Mutations in a minibinder against a bacterial rhodanese domain-containing protein

Target sequence: MITETLQKLSPRSAYSYFDQRLKYEIGPMELKQRMDGKQSDFQLIDVRSRDSYKEGHIPGAKSVPYEEFNTLTWEFSEERENIVYCYSLTCQLAISAAKWLAERGYPVKMLVGGYDEWKKCGNPVDK

Starting binder sequence: SRAAEEEEYRAFAARRGVEVSRENARLLFDLHREFFGDDDDLSREERREASKRAYDAFMAQGGTPEEFPLFGRFMKRLRERRARERQ

Predicted structure:
């Protein structure tokens, strides 16, 4: 058992895990580059509370709190990538939101680090 | 027709693995008309409130949470189709 447990972290399993992360996660620098290029193939979904959105958010983001996902489906795009973000790196709501969208066939990525990391990188914010 | 749109919605949901009864489809369309009205001139905030009211009413009358987001998605597609047909 212990020998098999020590071997369960195979290179193939690690490759698959990190490959998927590269496909479905986007960092603040890459997002900023897409925004500067005025790309129209994505939209930003702020899944934090509406009050947090009002205090500050990523420019152009839509306020769609995760607890309201069942009632606000018109906010999501079936054609454009829905990039979801939460408060911080440790906020699990973004993972839950990305899963909810993926389960229903929406194109989706998650912004790594949330609003906090976006700000720490010196990127612009709106109110 | 209203009846044809109800069946179109049921087929839409079925293709996505959600079986919606004729009664629940009818209820969703009734609630949408009640809270959203006939025209799409609601502000974003008014639409948010209308949807919350419709959702709460649907759940209170025996609906399930899986049915409602699919209905919202269907209605968006239907509205967009109607807009294209007027051009």
């Amino acid at each position: 058992m212990i020998t098999e447990t020590l071997q369960k972290l195979s290179p193939r399993s690690a490759y698959s895990y990190f490959d998927q992360r590269l496909k479905y996660e986007i960092g603040p620098m890459e997002l900023k580059q897409r925004m500067d290029g005025k790309q129209s193939d994505f939209q930003l979904i702020d899944v934090r509370s509406r009050d947090s959105y009002k205090e500050g958010h990523i420019p152009g983001a839509k306020s769609v709190p995760y607890e309201e996902f069942n009632t606000l489906t018109w906010e999501f795009s079936e054609e454009r990538e829905n990039i979801v973000y939460c408060y911080s790196l440790t906020c699990q709501l973004a993972i839950s939101a990305a899963k909810w969208l993926a389960e229903r066939g929406y194109p989706v990525k998650m912004l790594v680090g949330g609003y906090d990391e976006w700000k720490k990188c010196g990127n612009p914010v709106d109110k | 027709s209203r009846a044809a749109e109800e069946e179109e919605y049921r087929a839409f949901a079925a293709r996505r693995g959600v079986e919606v009864s004729r009664e629940n489809a009818r209820l969703l369309f009734d609630l949408h008309r009640e809270f959203f009205g006939d025209d799409d001139d609601l502000s974003r905030e008014e639409r948010r409130e209308a949807s919350k009211r419709a959702y709460d009413a649907f759940m209170a009358q025996g609906g399930t949470p899986e049915e409602f987001p699919l209905f919202g998605r269907f209605m968006k597609r239907l509205r967009e189709r109607r807009a294209r047909e007027r051009q």

All structures and binding changes described here were predicted by computation, not observed in experiments.

1. Y55W was predicted to be helpful. In helix 3 of the binder, Tyr55 had rested against target Thr71, while tryptophan reached Asn70 as well. The broader ring probably covered more of this small, polar patch. The variant became the parent, the design on which further mutations were made.

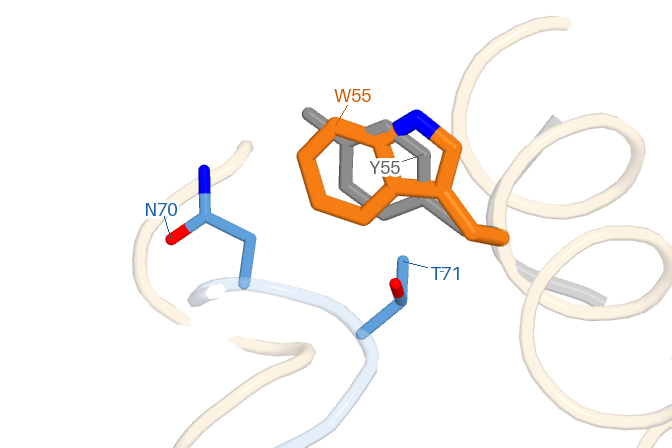
Y55W beside target Asn70 and Thr71, with the old side chain in gray, the new one in orange and target residues in blue. Throughout, dashed lines are the polar contacts of just the one model drawn; the text counts only contacts that most of the models share.

2. D56A/P69I raised predicted affinity and was carried forward. Position 56 had no stable target contact in either form. In helix 4, isoleucine retained the proline's contacts with target Asn70 and Trp100 and lay against Thr73, replacing a backbone hydrogen bond. Binder Glu66 also gained a salt bridge to target Arg104. Better nonpolar packing was a plausible cause, although neither mutation was tested alone.

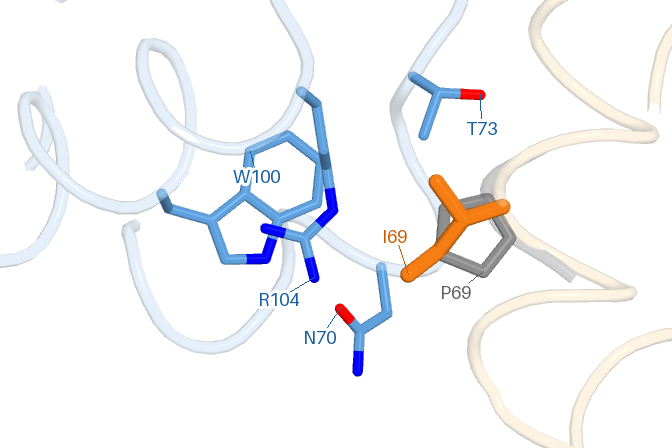
P69I with target Asn70, Thr73, Trp100 and Arg104.

3. W55Y/M59L was more likely to bind, by the model, and became the new parent. The restored tyrosine touched target Asn70 and Thr71, as tryptophan had, and also hydrogen-bonded to Asn70, which it had not done in the starting design. The altered surroundings may have positioned it better. Residue 59 made no lasting target contact before or after, though an indirect effect remained possible.

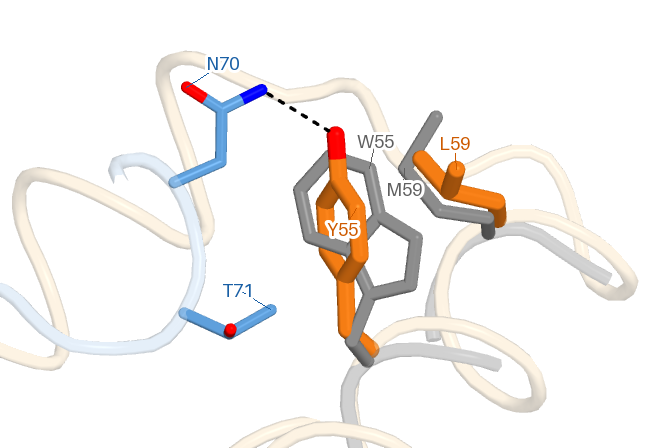
W55Y/M59L with target Asn70 and Thr71.

4. E66Y lowered predicted affinity sharply and was discarded. Glu66, in helix 4, had formed a salt bridge with target Arg104, which the tyrosine only grazed. A neutral ring was apparently a poor substitute for a carboxylate opposite this positive charge.

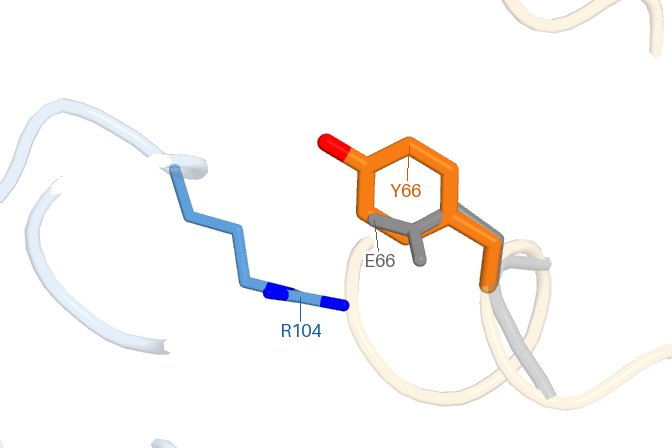
E66Y with target Arg104.

5. R44I/Y55F was predicted to be harmful, and the parent was kept. Arg44, in helix 3, had made a hydrogen bond to the backbone of target Ser63 and a salt bridge to Glu75; isoleucine offered neither. Phe55 stayed against target Asn70 and Thr71 but lacked the hydrogen bond. Either loss could have been responsible.

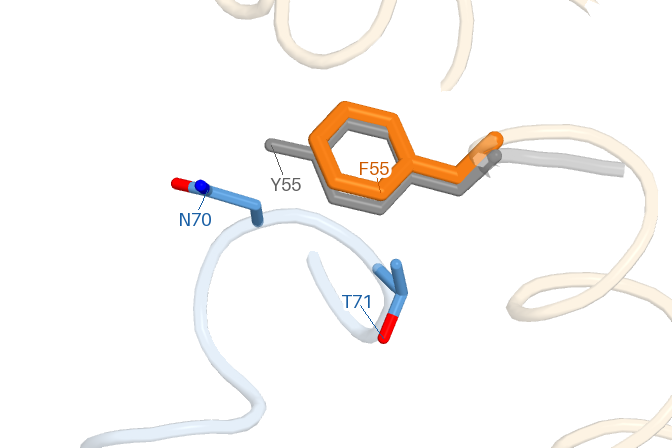
Y55F with target Asn70 and Thr71.

6. Y55F alone also gave lower predicted affinity and was set aside. With the ring contacts preserved, the cost pointed to the missing hydroxyl and its bond to target Asn70. This mutation might therefore have explained the previous result, leaving the value of binder Arg44 unsettled.

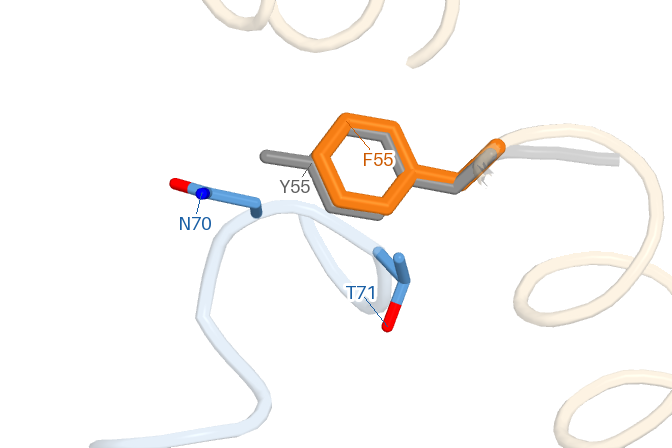
The single mutation Y55F with target Asn70 and Thr71.

7. Y55N/I69L was far less likely to bind, by the model, and was dropped. Asn55 still touched target Thr71 but lost both the packing and the hydrogen bond at Asn70. Leu69 kept the isoleucine's partners and added target Arg104, while binder Pro65 gained a backbone hydrogen bond to Asn70. Asparagine was probably too short to replace tyrosine, though the leucine may have shared the blame.

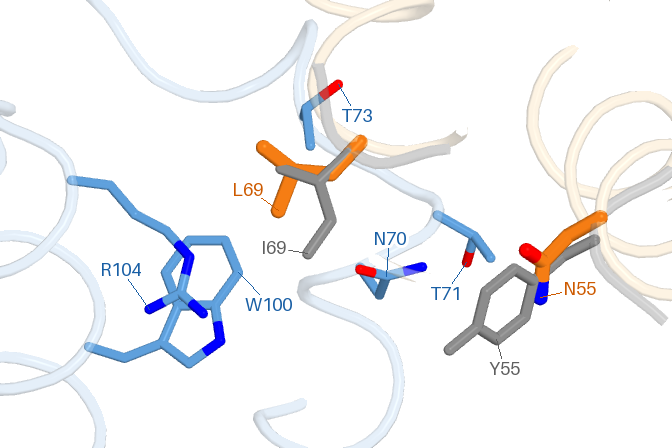
Y55N/I69L with target Asn70, Thr71, Thr73, Trp100 and Arg104.

8. Predicted affinity fell with S51T/R73K, which was not retained. In helix 3, Ser51 had hydrogen-bonded to the backbone of target Thr71 and touched Trp74; threonine merely leaned on Thr71. In helix 4, Lys73 preserved the arginine's salt bridge to target Glu78 and its bond to the Arg104 backbone, but lost the hydrogen bond to Tyr106. Even these conservative substitutions seemed to disturb hydrogen-bond geometry.

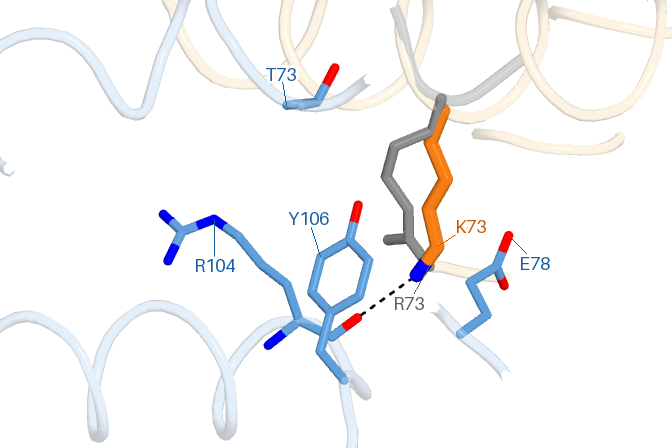
R73K with target Thr73, Glu78, Arg104 and Tyr106.

9. F68V was predicted to be very harmful and was rejected. The ring of Phe68, in helix 4, had lain against target Thr71, whereas valine made no consistent contact. The hydrogen bond to the target Ser63 backbone also passed from binder Arg44 to Arg48. That distant change suggested that the ring helped to seat the binder as a whole.

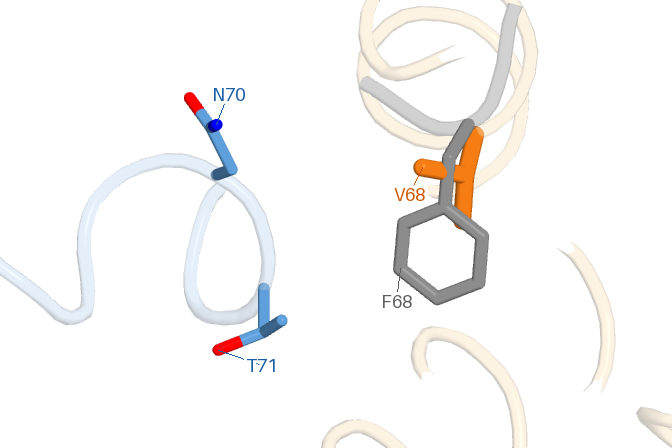
F68V with target Asn70 and Thr71.

10. R73Q was predicted to be harmless but brought no gain, so the parent stood. Glutamine gave up the salt bridge to target Glu78, yet still touched Tyr106 and hydrogen-bonded to it and to the Arg104 backbone. A positive charge thus appeared dispensable here when those bonds survived.

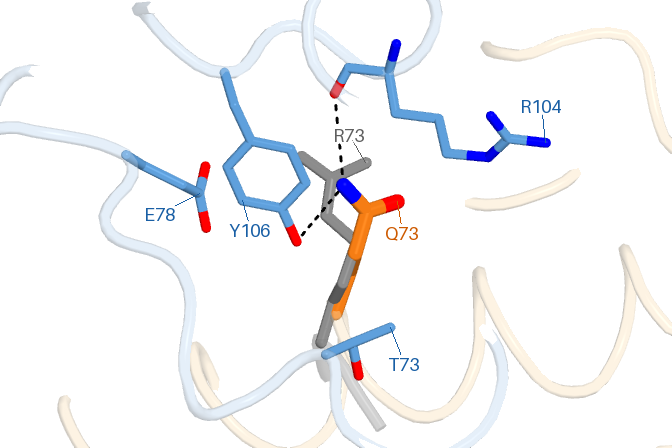
R73Q with target Thr73, Glu78, Arg104 and Tyr106.

11. R47K left predicted affinity essentially unchanged and was not adopted. Both side chains extended from helix 3 to lie against target Trp74. Either long, positively charged residue presumably suited the aromatic surface.

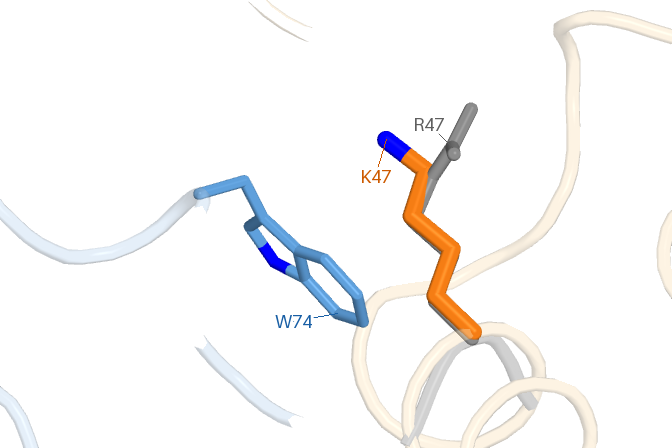
R47K with target Trp74.

12. The model rated S51G/R73F less likely to bind, and it went no further. Gly51 scarcely reached target Thr71 and lost the serine's hydrogen bond. Phe73 traded the arginine's polar bonds for packing against target Thr73, Phe76, Trp100 and Tyr106. Binder Lys76 also lost its hydrogen bonds to the target backbone, although Arg48 gained one at target Ser63. The added nonpolar contact apparently failed to repay the combined losses.

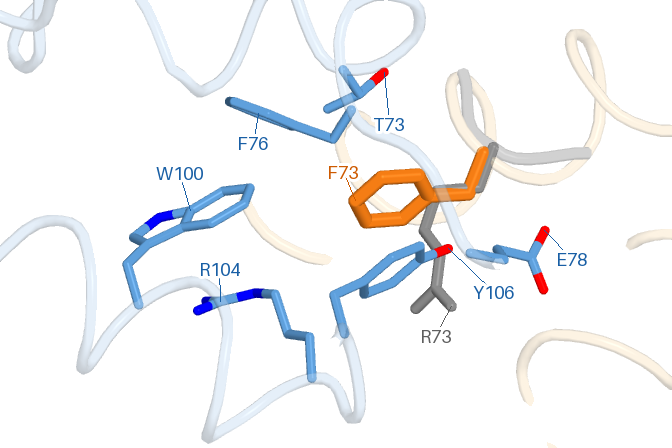
R73F with target Thr73, Phe76, Glu78, Trp100, Arg104 and Tyr106.

13. R73K/K76E reduced predicted affinity and was abandoned. Lys73 again lacked the hydrogen bond to target Tyr106. Glu76, in helix 4, remained against target Trp74 but lost the lysine's bonds to the backbone of Trp74 and Phe76. A carboxylate cannot donate hydrogen bonds to backbone carbonyls, a likely handicap, but its share of the decline was not isolated.

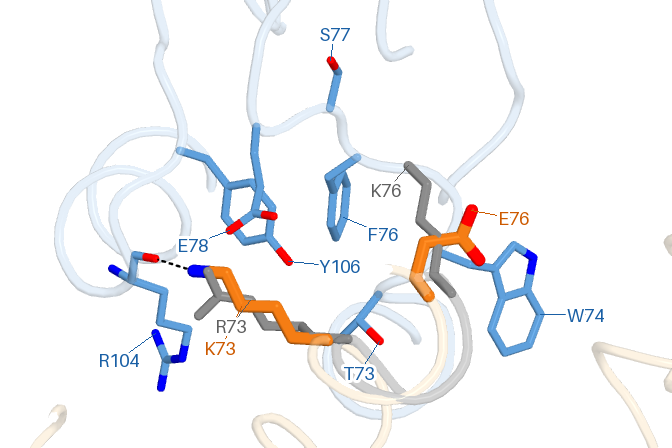
R73K/K76E with target Trp74, Phe76, Glu78, Arg104 and Tyr106.

14. For R48K/G72E, predicted affinity was much lower, and the parent remained. In helix 3, Lys48 kept the arginine's contact with target Leu72 and stayed near the like charge of Arg50, though no longer resting against it. In helix 4, Gly72 had only brushed target Thr73, while glutamate touched and hydrogen-bonded to Trp74. That tryptophan gained contact with binder Arg79 and lost it with Ser51. These shifts did not clearly explain so large a drop.

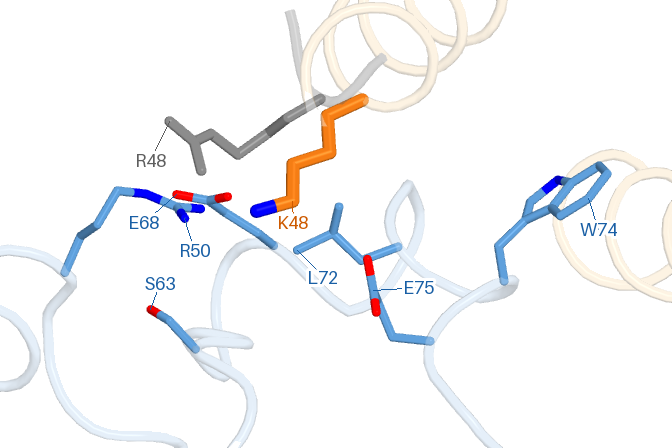
R48K with target Arg50, Ser63, Glu68, Leu72, Trp74 and Glu75.

15. R48E/R77A was predicted to be neutral and was not carried forward. Glu48 replaced the repulsion from target Arg50 with a salt bridge, but sat near the like charge of Glu75. Binder Lys52 gained a salt bridge to target Glu68, while Ala77, in helix 4, lost the one its arginine had made to Glu78. Gains and losses may have cancelled on this surface of mixed charge.

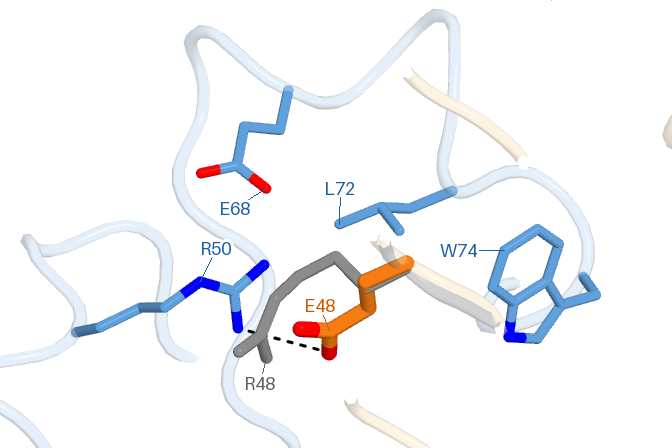
R48E with target Arg50, Glu68, Leu72 and Trp74.

16. With G72F, predicted affinity stayed about level, and the glycine was kept. Phenylalanine settled against target Trp74, which glycine had not reached. There was evidently room for a large side chain, so bulk alone probably did not account for the result with R48K/G72E.

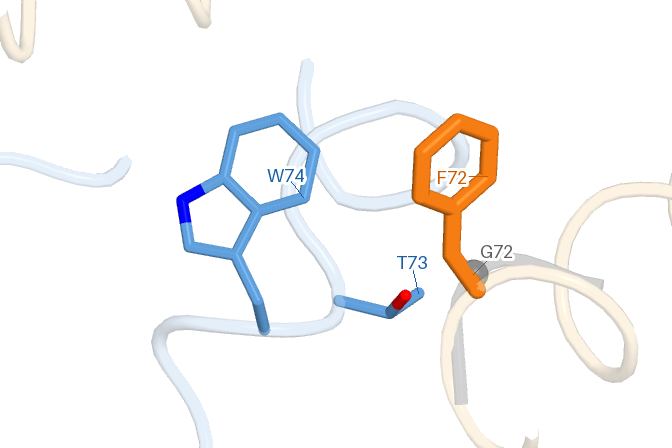
G72F with target Thr73 and Trp74.

17. F68Y was harmless, by the model, but did not displace the parent. Tyrosine met target Thr71 as phenylalanine had, and its hydroxyl made no new bond to the target. Set beside the valine variant, this suggested that the large ring was the useful feature.

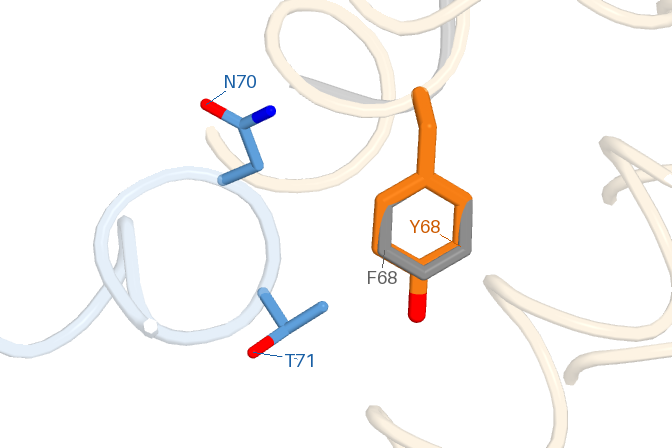
F68Y with target Asn70 and Thr71.

18. R48M/F68L was predicted to be severely harmful and was discarded. In the parent, Arg48 had touched target Arg50 and Leu72, and Phe68 had touched Thr71. The variant could not be placed reliably on the target, so its contacts were unknown. Losing the ring at position 68 fitted the valine result, but the methionine could also have contributed.

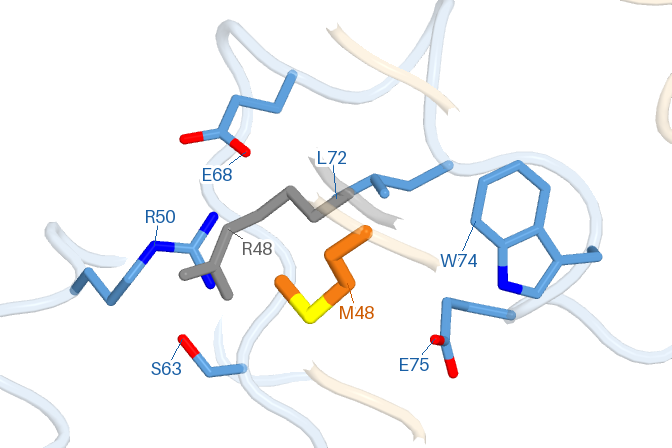
R48M with target Arg50, Ser63, Glu68, Leu72, Trp74 and Glu75.

The best design was the third variant, which carried D56A/M59L/P69I relative to the start. Its interface was modelled with confidence, and its predicted affinity was much higher than that of the starting binder.

Final binder sequence: SRAAEEEEYRAFAARRGVEVSRENARLLFDLHREFFGDDDDLSREERREASKRAYAAFLAQGGTPEEFILFGRFMKRLRERRARERQ

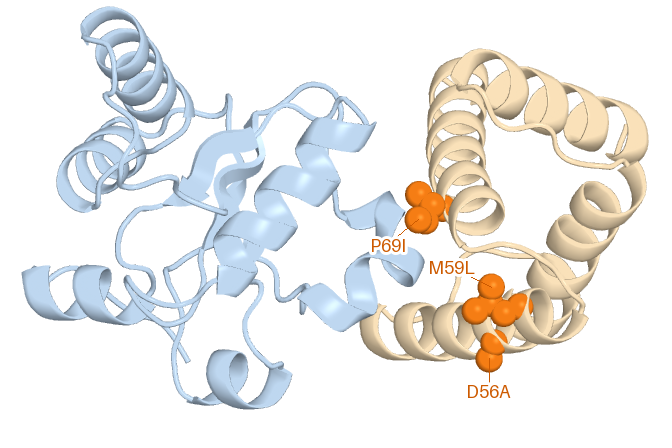
The final complex, with the target in pale blue, the binder in pale orange and the side chains that differ from the start as orange spheres.

Overall, the predictions favored a binder whose helices 3 and 4 covered the target from Asn70 to Trp74 and reached Trp100 and Arg104. The clearest preferences were tyrosine at position 55 to hydrogen-bond with target Asn70, an aromatic ring at 68 against Thr71, and glutamate at 66 opposite Arg104. Support for isoleucine at 69, serine at 51 and lysine at 76 came only from combined mutations. Position 73 accepted arginine or glutamine, both bonding to target Tyr106 and the Arg104 backbone, and position 47 accepted arginine or lysine against Trp74. The predictions argued against removing the ring at 68, the charge at 66 or the hydroxyl at 55, and against giving up hydrogen bonds merely for more nonpolar contact.